# Designing a minibinder against an acyl carrier protein

How do you grip a surface where negative charges sit right beside greasy side chains? Carboxylates give up their water reluctantly, while their hydrophobic neighbours favor being covered. This is the problem posed by a mostly helical site on our target, an acyl carrier protein from Burkholderiaceae. Every structure and outcome here is a computational prediction, and none comes from an assay.

The target sequence: MMEVKEVRQCSSEGEAVAWQRVCEQVSELLIIHFGLMDKQVTFATRLDEDLALDSLDLVEFGMVLRDQFQVDLSIEMLRLPYTVGDMASLVAAALAESQEKG

The 88-residue starting binder: NKEEEELRFKIERRLIKDIKIITALIEKLGGKFGEELLELFEELIELLEEFFNNVDDDDLRKYFKKIRKQLRKILKEIFKILKENKDD

In silico complex, binder last:
């Protein structure tokens, strides 16, 4: 079972701050892109059940994230995230890989 | 009226974006199409023709849901094909 630190990718305090900043950026992009300004969006918010975002919406948003963060997200992996936090973790992991290449 | 015209415009722009997304994914298939994917596209084309040519403003949301459902079927088939390609 994943602990809170593992949800944050088992990060040190400095990496935890970076993860939180990425999560906030992803949440803001999500709100702006789908017009969710009147909704309460948190890391625990469920993409399907709370925001009514289907698989096609998530693929579209993944392309937005690839452009915004200059990262390579696998489109098949975009079926996996359940919450906003899960989506943010995918982005943060892709950013870590991008830093190794460049 | 104004509200129905705005709804039609939003739906049309959304559908065009969805088609662009699907088109980009098709390029990743590398020419491996199944008969199932082709049939799903034929059904999508029929729905799109009906929507853009014949759908009354009162039925916009109903037809939008139909088309979105068909697009999700196509997406599911694309992911199935992509997974099979990786198993090789």
């Amino acid at each position: 079972m994943m602990e809170v630190k593992e949800v944050r990718q088992c990060s040190s305090e400095g990496e935890a701050v970076a993860w939180q900043r990425v999560c906030e950026q992803v949440s803001e992009l999500l709100i702006i892109h789908f017009g969710l300004m009147d909704k309460q969006v948190t890391f625990a918010t469920r993409l399907d059940e709370d925001l009514a975002l289907d698989s096609l919406d998530l693929v579209e948003f993944g392309m937005v994230l690839r452009d915004q963060f200059q990262v390579d997200l696998s489109i098949e992996m975009l079926r996996l995230p359940y919450t906003v936090g899960d989506m943010a973790s995918l982005v943060a992991a892709a950013l870590a890989e991008s830093q190794e290449k460049g | 009226n104004k509200e129905e015209e705005e709804l039609r415009f939003k739906i049309e722009r959304r559908l065009i974006k969805d088609i662009k997304i699907i088109t980009a994914l098709i390029e990743k298939l590398g020419g491996k199409f199944g008969e199932e994917l082709l049939e799903l596209f034929e059904e999508l084309i029929e729905l799109l023709e009906e929507f853009f040519n014949n759908v009354d403003d009162d039925d916009l949301r109903k037809y939008f849901k139909k088309i979105r459902k068909q697009l999700r079927k196509i997406l599911k088939e694309i992911f199935k094909i992509l997974k099979e390609n990786k198993d090789d």

Substitutions always refer to the binder. Each candidate is built from, and compared with, the best design so far.

## Where helices 1 and 3 meet the target

Is p.Ile21Gly + p.Lys28Gln + p.Arg68Leu likely to hurt the interaction? Yes, it is predicted to, and the binder cannot be placed reliably. Beforehand, its Ile21 rests against target Glu60 and Met63, and its Arg68 forms salt bridges with target Asp54 and Asp57. Giving those up may outweigh any relief from removing binder Lys28's charge near target Arg66.

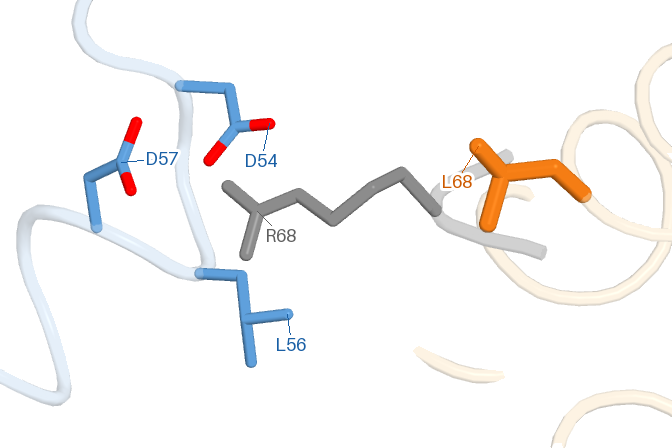
The p.Arg68Leu substitution, laid onto the earlier pose, with the old side chain gray, the new one orange, and target Asp54, Leu56 and Asp57 blue. Here and below, any dashes link polar atoms that lie close in one sampled model; some don't hold up in repeat predictions, and the text doesn't count them.

How does p.Arg68Gln + p.Phe79Leu + p.Leu82Met look for binding? Poor; predicted binding deteriorates, with no dependable pose. Glutamine lacks arginine's charge, and leucine may cover less of target Val59, Ile75, Glu76 and Arg79 than phenylalanine does. Binder Leu82 only grazes the target to begin with.

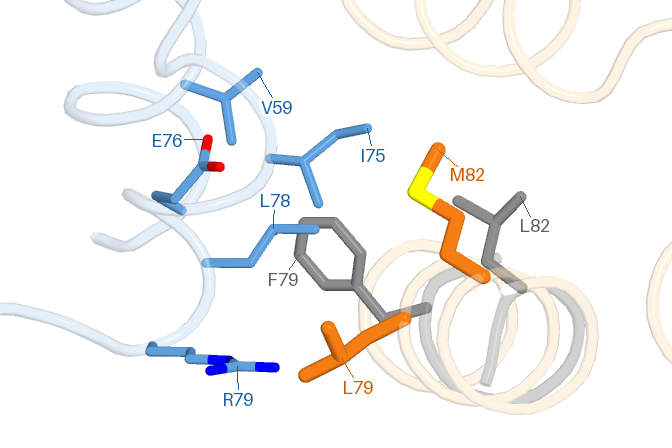
The p.Phe79Leu + p.Leu82Met substitutions near target Val59, Ile75, Leu78 and Arg79.

Where does p.Ala24His + p.Glu49Ser stand relative to the best design so far? Ahead in predicted binding, so both substitutions carry forward. Alanine hardly reaches target Met63, whereas histidine lies against it and hydrogen-bonds to target Asp72 and Ser74. A polar ring plausibly suits this mixed patch. Binder position 49 makes no lasting contact, though its contribution cannot be separated out.

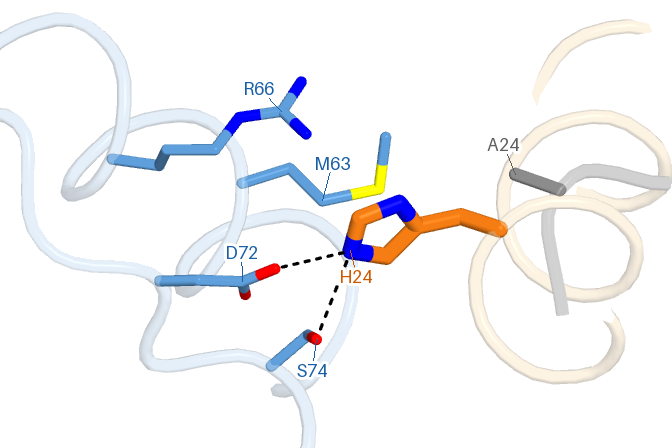
The p.Ala24His substitution among target Met63, Arg66, Asp72 and Ser74.

## The target's acidic stretch and its hydrophobic neighbours

Would p.Arg14Pro + p.Leu25Phe + p.Arg72His be a gain or a loss? A large predicted loss, leaving the pose uncertain. The binder's outgoing arginines pair with target Asp57 and Asp54, and proline probably disrupts helix 1. Phenylalanine may also crowd target Val59, Ser74 and Leu78, where leucine fits.

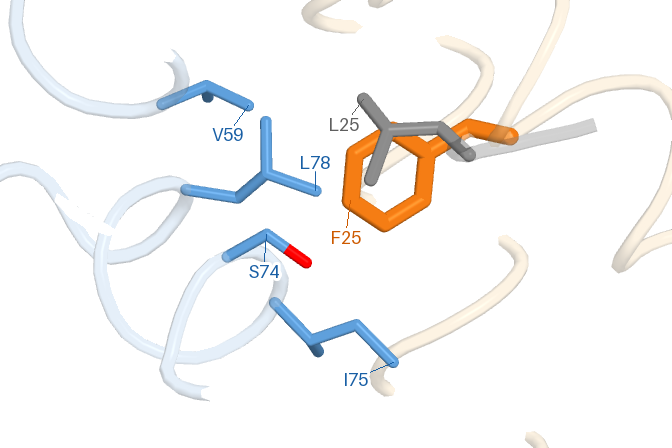
The p.Leu25Phe substitution on the earlier pose, beside target Val59, Ser74, Ile75 and Leu78.

Does p.Lys17Arg + p.Ile21Leu + p.Leu71Phe compromise binding? Yes, severely, according to the prediction. The original lysine pairs with target Glu60, the isoleucine meets target Val59, Glu60 and Met63, and the leucine touches target Leu56. Charge and hydrophobic character survive, so shape is the likely trouble, but there is no trustworthy pose to check.

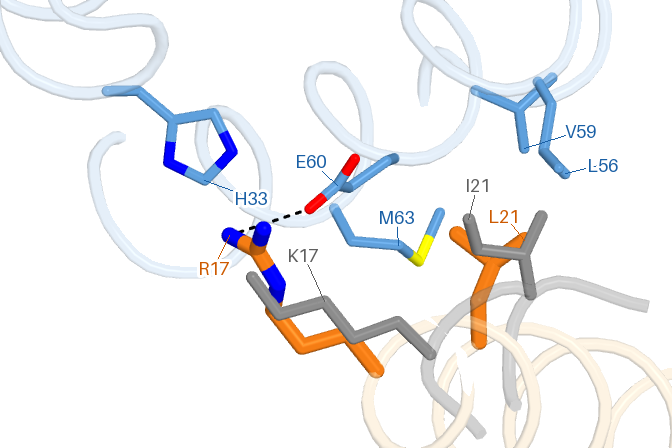
The p.Lys17Arg + p.Ile21Leu substitutions facing target His33, Val59, Glu60 and Met63.

How does p.Glu4Asp + p.His24Ala + p.Arg68Leu alter recognition of the target? Modelled recognition worsens sharply, and no clear binding geometry emerges. Binder position 4 has no stable contact to lose. More probably, the damage comes from removing histidine's hydrogen bonds and arginine's salt bridges together.

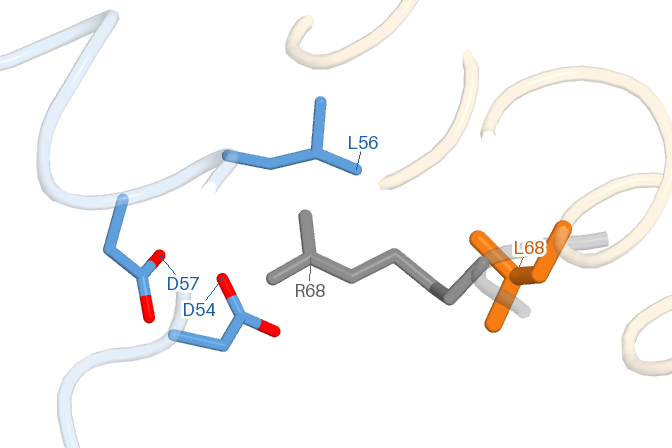
The p.Arg68Leu substitution beside target Asp54, Leu56 and Asp57.

Is p.Lys10Phe + p.Asp18Ala + p.Ile21Ala likely to hurt the interaction? No, it is predicted to help greatly, and all three substitutions are kept. Binder Phe10 finds target Phe34, where lysine had no regular partner. Binder Ala18 sits against target Glu60, while the binder's Ala21 still touches target Val59 and Met63.

Removing an acid and some bulk may let helix 1 settle more comfortably against an acidic surface. Consistent with that, binder Arg14 now leans on target His33, Phe34 and Glu60, although binder Lys17 loses its bridge to that glutamate. No single substitution can claim the gain.

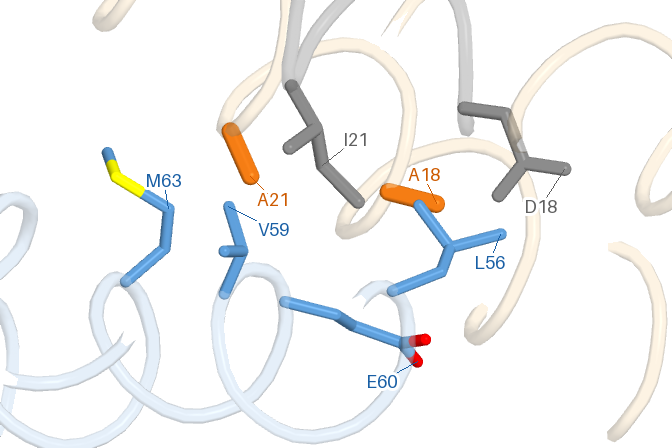
The p.Asp18Ala + p.Ile21Ala substitutions opposite target Leu56, Val59, Glu60 and Met63.

## Around target Met63 and Leu56

How does p.Lys20Arg + p.Leu71Met look? Poor; computed binding declines. Binder Arg20 gains contact with target Met63 and a salt bridge to target Asp67, but also approaches the target's positive Arg66. Methionine touches target Leu56, as leucine does. Repulsion or a poorer methionine fit could be responsible; the contacts do not settle it.

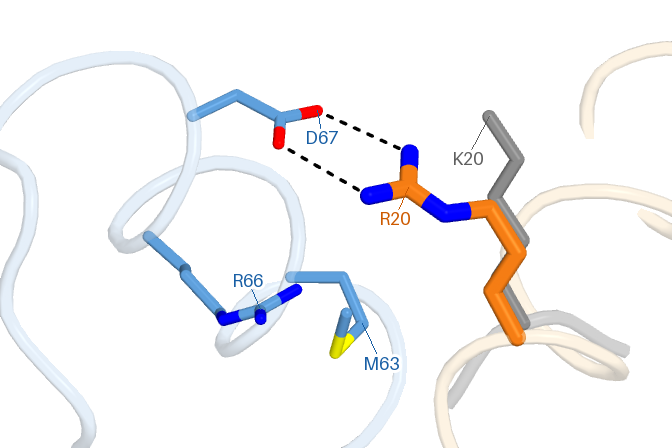
The p.Lys20Arg substitution near target Met63, Arg66 and Asp67.

Where does p.Arg14Ile + p.His24Gln + p.Phe79Leu stand? Far behind the best design so far in predicted binding, without a credible pose. Isoleucine cannot replace arginine's bridges to target Asp57 and Glu60. Glutamine may miss histidine's hydrogen bonds, and leucine may fall short of phenylalanine's contact with target Leu78.

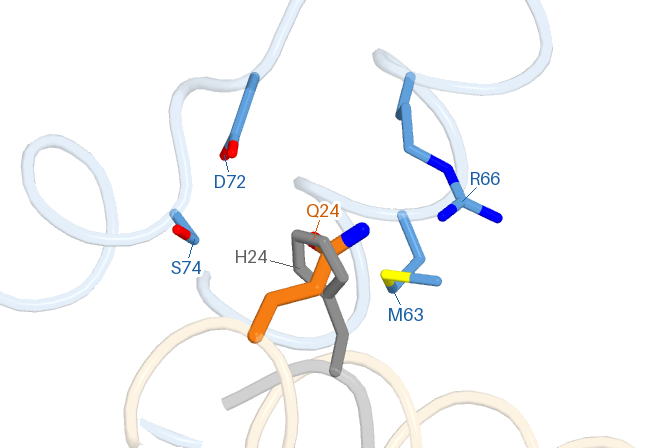
The p.His24Gln substitution with target Met63, Arg66, Asp72 and Ser74.

Would p.Lys17Asn + p.Leu25Val be a gain or a loss? A predicted loss. Lysine stretches along target His33, Glu60, Met63 and Val64 and pairs with target Asp67; asparagine retains only the histidine contact. Valine merely brushes target Val59, which leucine meets properly. Both replacements seem too short.

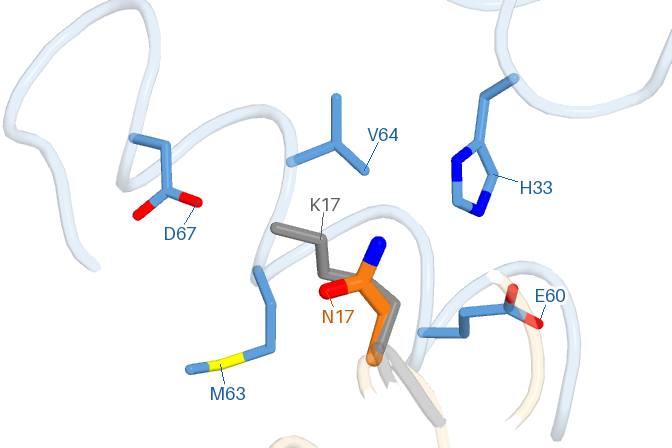
The p.Lys17Asn substitution amid target His33, Glu60, Met63, Val64 and Asp67.

Does p.His24Ala + p.Arg68Leu compromise binding? Yes, the expected cost is large, and the binder's placement is unresolved. Alanine cannot hydrogen-bond as histidine does to target Asp72 and Ser74, nor can leucine take over arginine's bridges to target Asp57 and Glu60. We cannot say how the cost divides.

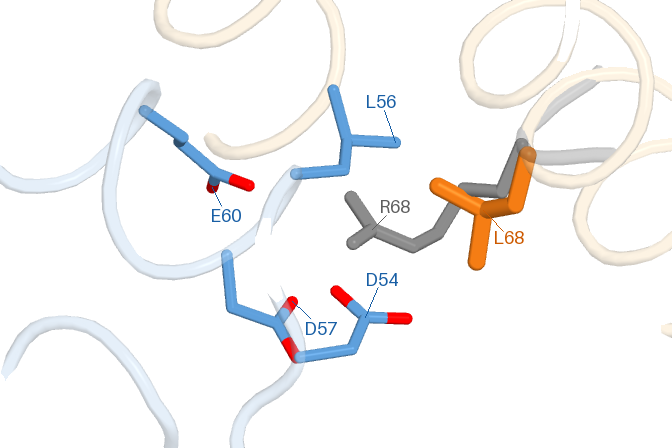
The p.Arg68Leu substitution on the earlier pose, with target Asp54, Leu56, Asp57 and Glu60.

## Along helix 1, from target Ile32 to Leu78

How does p.Arg13Lys + p.Leu71Phe alter recognition? Predicted recognition becomes much worse. Lysine drops arginine's hydrogen bond to the backbone of target Ile32. Phenylalanine still meets target Leu56, yet binder Phe10 leaves target Phe34 and binder Arg14 loses some packing. The missing bond or the bulkier ring may shift the binder.

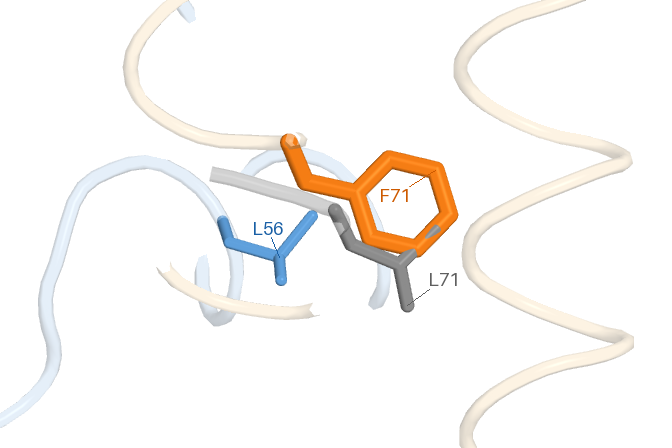
The p.Leu71Phe substitution next to target Leu56.

Is p.Arg14Tyr + p.Lys17Val + p.Ala21Trp likely to hurt? Yes, the predicted harm is severe, with no reliable complex to inspect. The outgoing arginine and lysine both pair with target acids, and tryptophan probably overfills alanine's space against target Val59 and Met63.

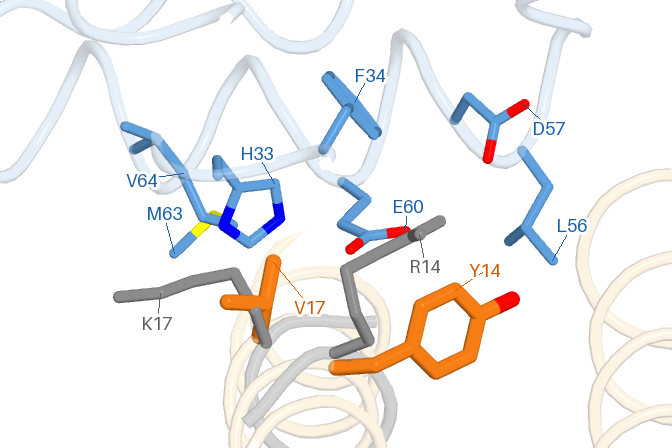
The p.Arg14Tyr + p.Lys17Val substitutions on the earlier pose, near target His33, Phe34, Asp57, Glu60 and Met63.

How does p.Lys17Tyr + p.Lys20Arg + p.Lys86Ala look? Promising: modelled binding improves, and all three carry forward. Tyrosine keeps lysine's contacts with target His33, Met63 and Val64 and hydrogen-bonds to target Asp67, whose salt bridge passes to binder Arg20. Binder Phe10 adds contact with target Gly35, while binder position 86 remains unengaged.

Recall that p.Lys20Arg also appears in a losing candidate. Here it shows no close approach to target Arg66, so its value may depend on its neighbours.

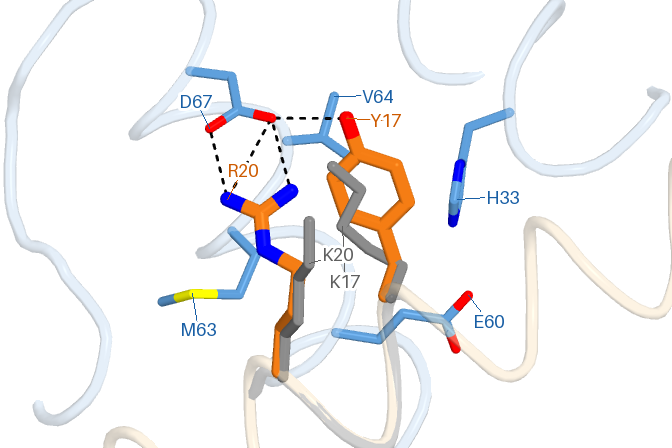
The p.Lys17Tyr + p.Lys20Arg substitutions with target His33, Met63, Val64 and Asp67.

Where does p.Arg20Ile + p.Leu25Trp + p.Arg68Lys stand? Behind, by prediction. Isoleucine keeps target Met63 but forfeits the bridge to target Asp67. Lysine pairs only with target Asp57, whereas arginine also reaches target Asp54 and Glu60. Tryptophan trades target Val59 for Ile75 and Leu78, and its bulk may explain why binder His24 and Lys28 let go of target Asp72.

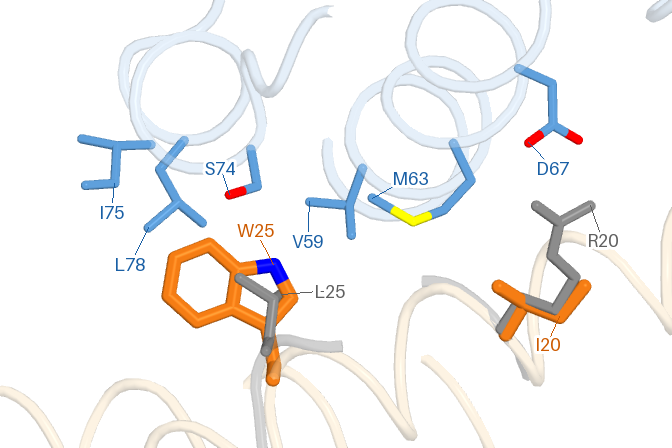
The p.Arg20Ile + p.Leu25Trp substitutions near target Val59, Met63, Asp67, Ile75 and Leu78.

Would p.Phe10Leu + p.Arg14Tyr be a gain or a loss? A large computed loss. Leucine fails to hold phenylalanine's contacts with target Phe34 and Gly35. Tyrosine nestles into the site and hydrogen-bonds to target Asp57, but that seems a poor exchange for arginine's bridges to target Asp57 and Glu60. Binder Arg68 loses its bridge to that glutamate too.

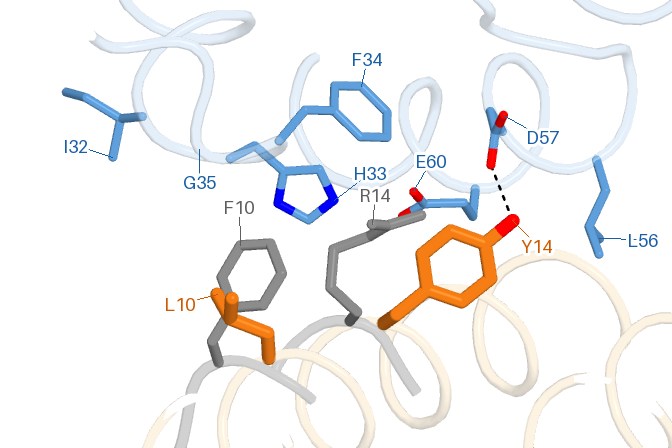
The p.Phe10Leu + p.Arg14Tyr substitutions facing target Phe34, Gly35, Leu56, Asp57 and Glu60.

## The whole interface

The best design overall carries p.Lys10Phe + p.Lys17Tyr + p.Asp18Ala + p.Lys20Arg + p.Ile21Ala + p.Ala24His + p.Glu49Ser + p.Lys86Ala. Its predicted binding is far better than the starting binder's, and its interface is modelled with confidence.

Its sequence: NKEEEELRFFIERRLIYAIRAITHLIEKLGGKFGEELLELFEELIELLSEFFNNVDDDDLRKYFKKIRKQLRKILKEIFKILKENADD

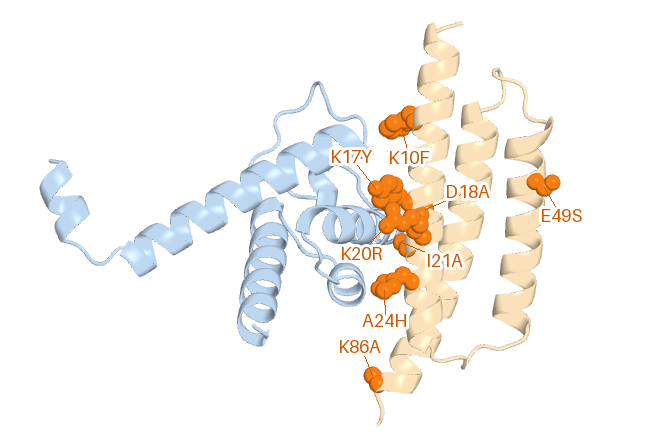
The final complex, with the target pale blue, the binder pale orange and side chains that differ from the start as orange spheres.

So what does this target want? Because substitutions always come in groups here, the preference at any one position is an inference. The predictions favor arginines at binder positions 14, 68 and 72, facing the target's cluster of Asp54, Asp57 and Glu60. Beside them, binder leucines 25, 71 and 75 cover target Leu56 and Val59, and binder Phe79 meets target Leu78.

Along helix 1, they favor small, neutral side chains at binder positions 18 and 21, flanked by rings. Binder Phe10 lies against target Phe34, binder Tyr17 shares target Asp67 with the binder's Arg20, and binder His24 ends up hydrogen-bonded to target Arg66 and Asp72.

They disfavor combinations that replace binder Arg14 or Arg68, remove its His24, shorten its side chain at 17 or 79, or put aromatic bulk at its positions 21, 25 or 71. Even lysine for arginine deserves caution, since reach and shape appear to matter alongside charge.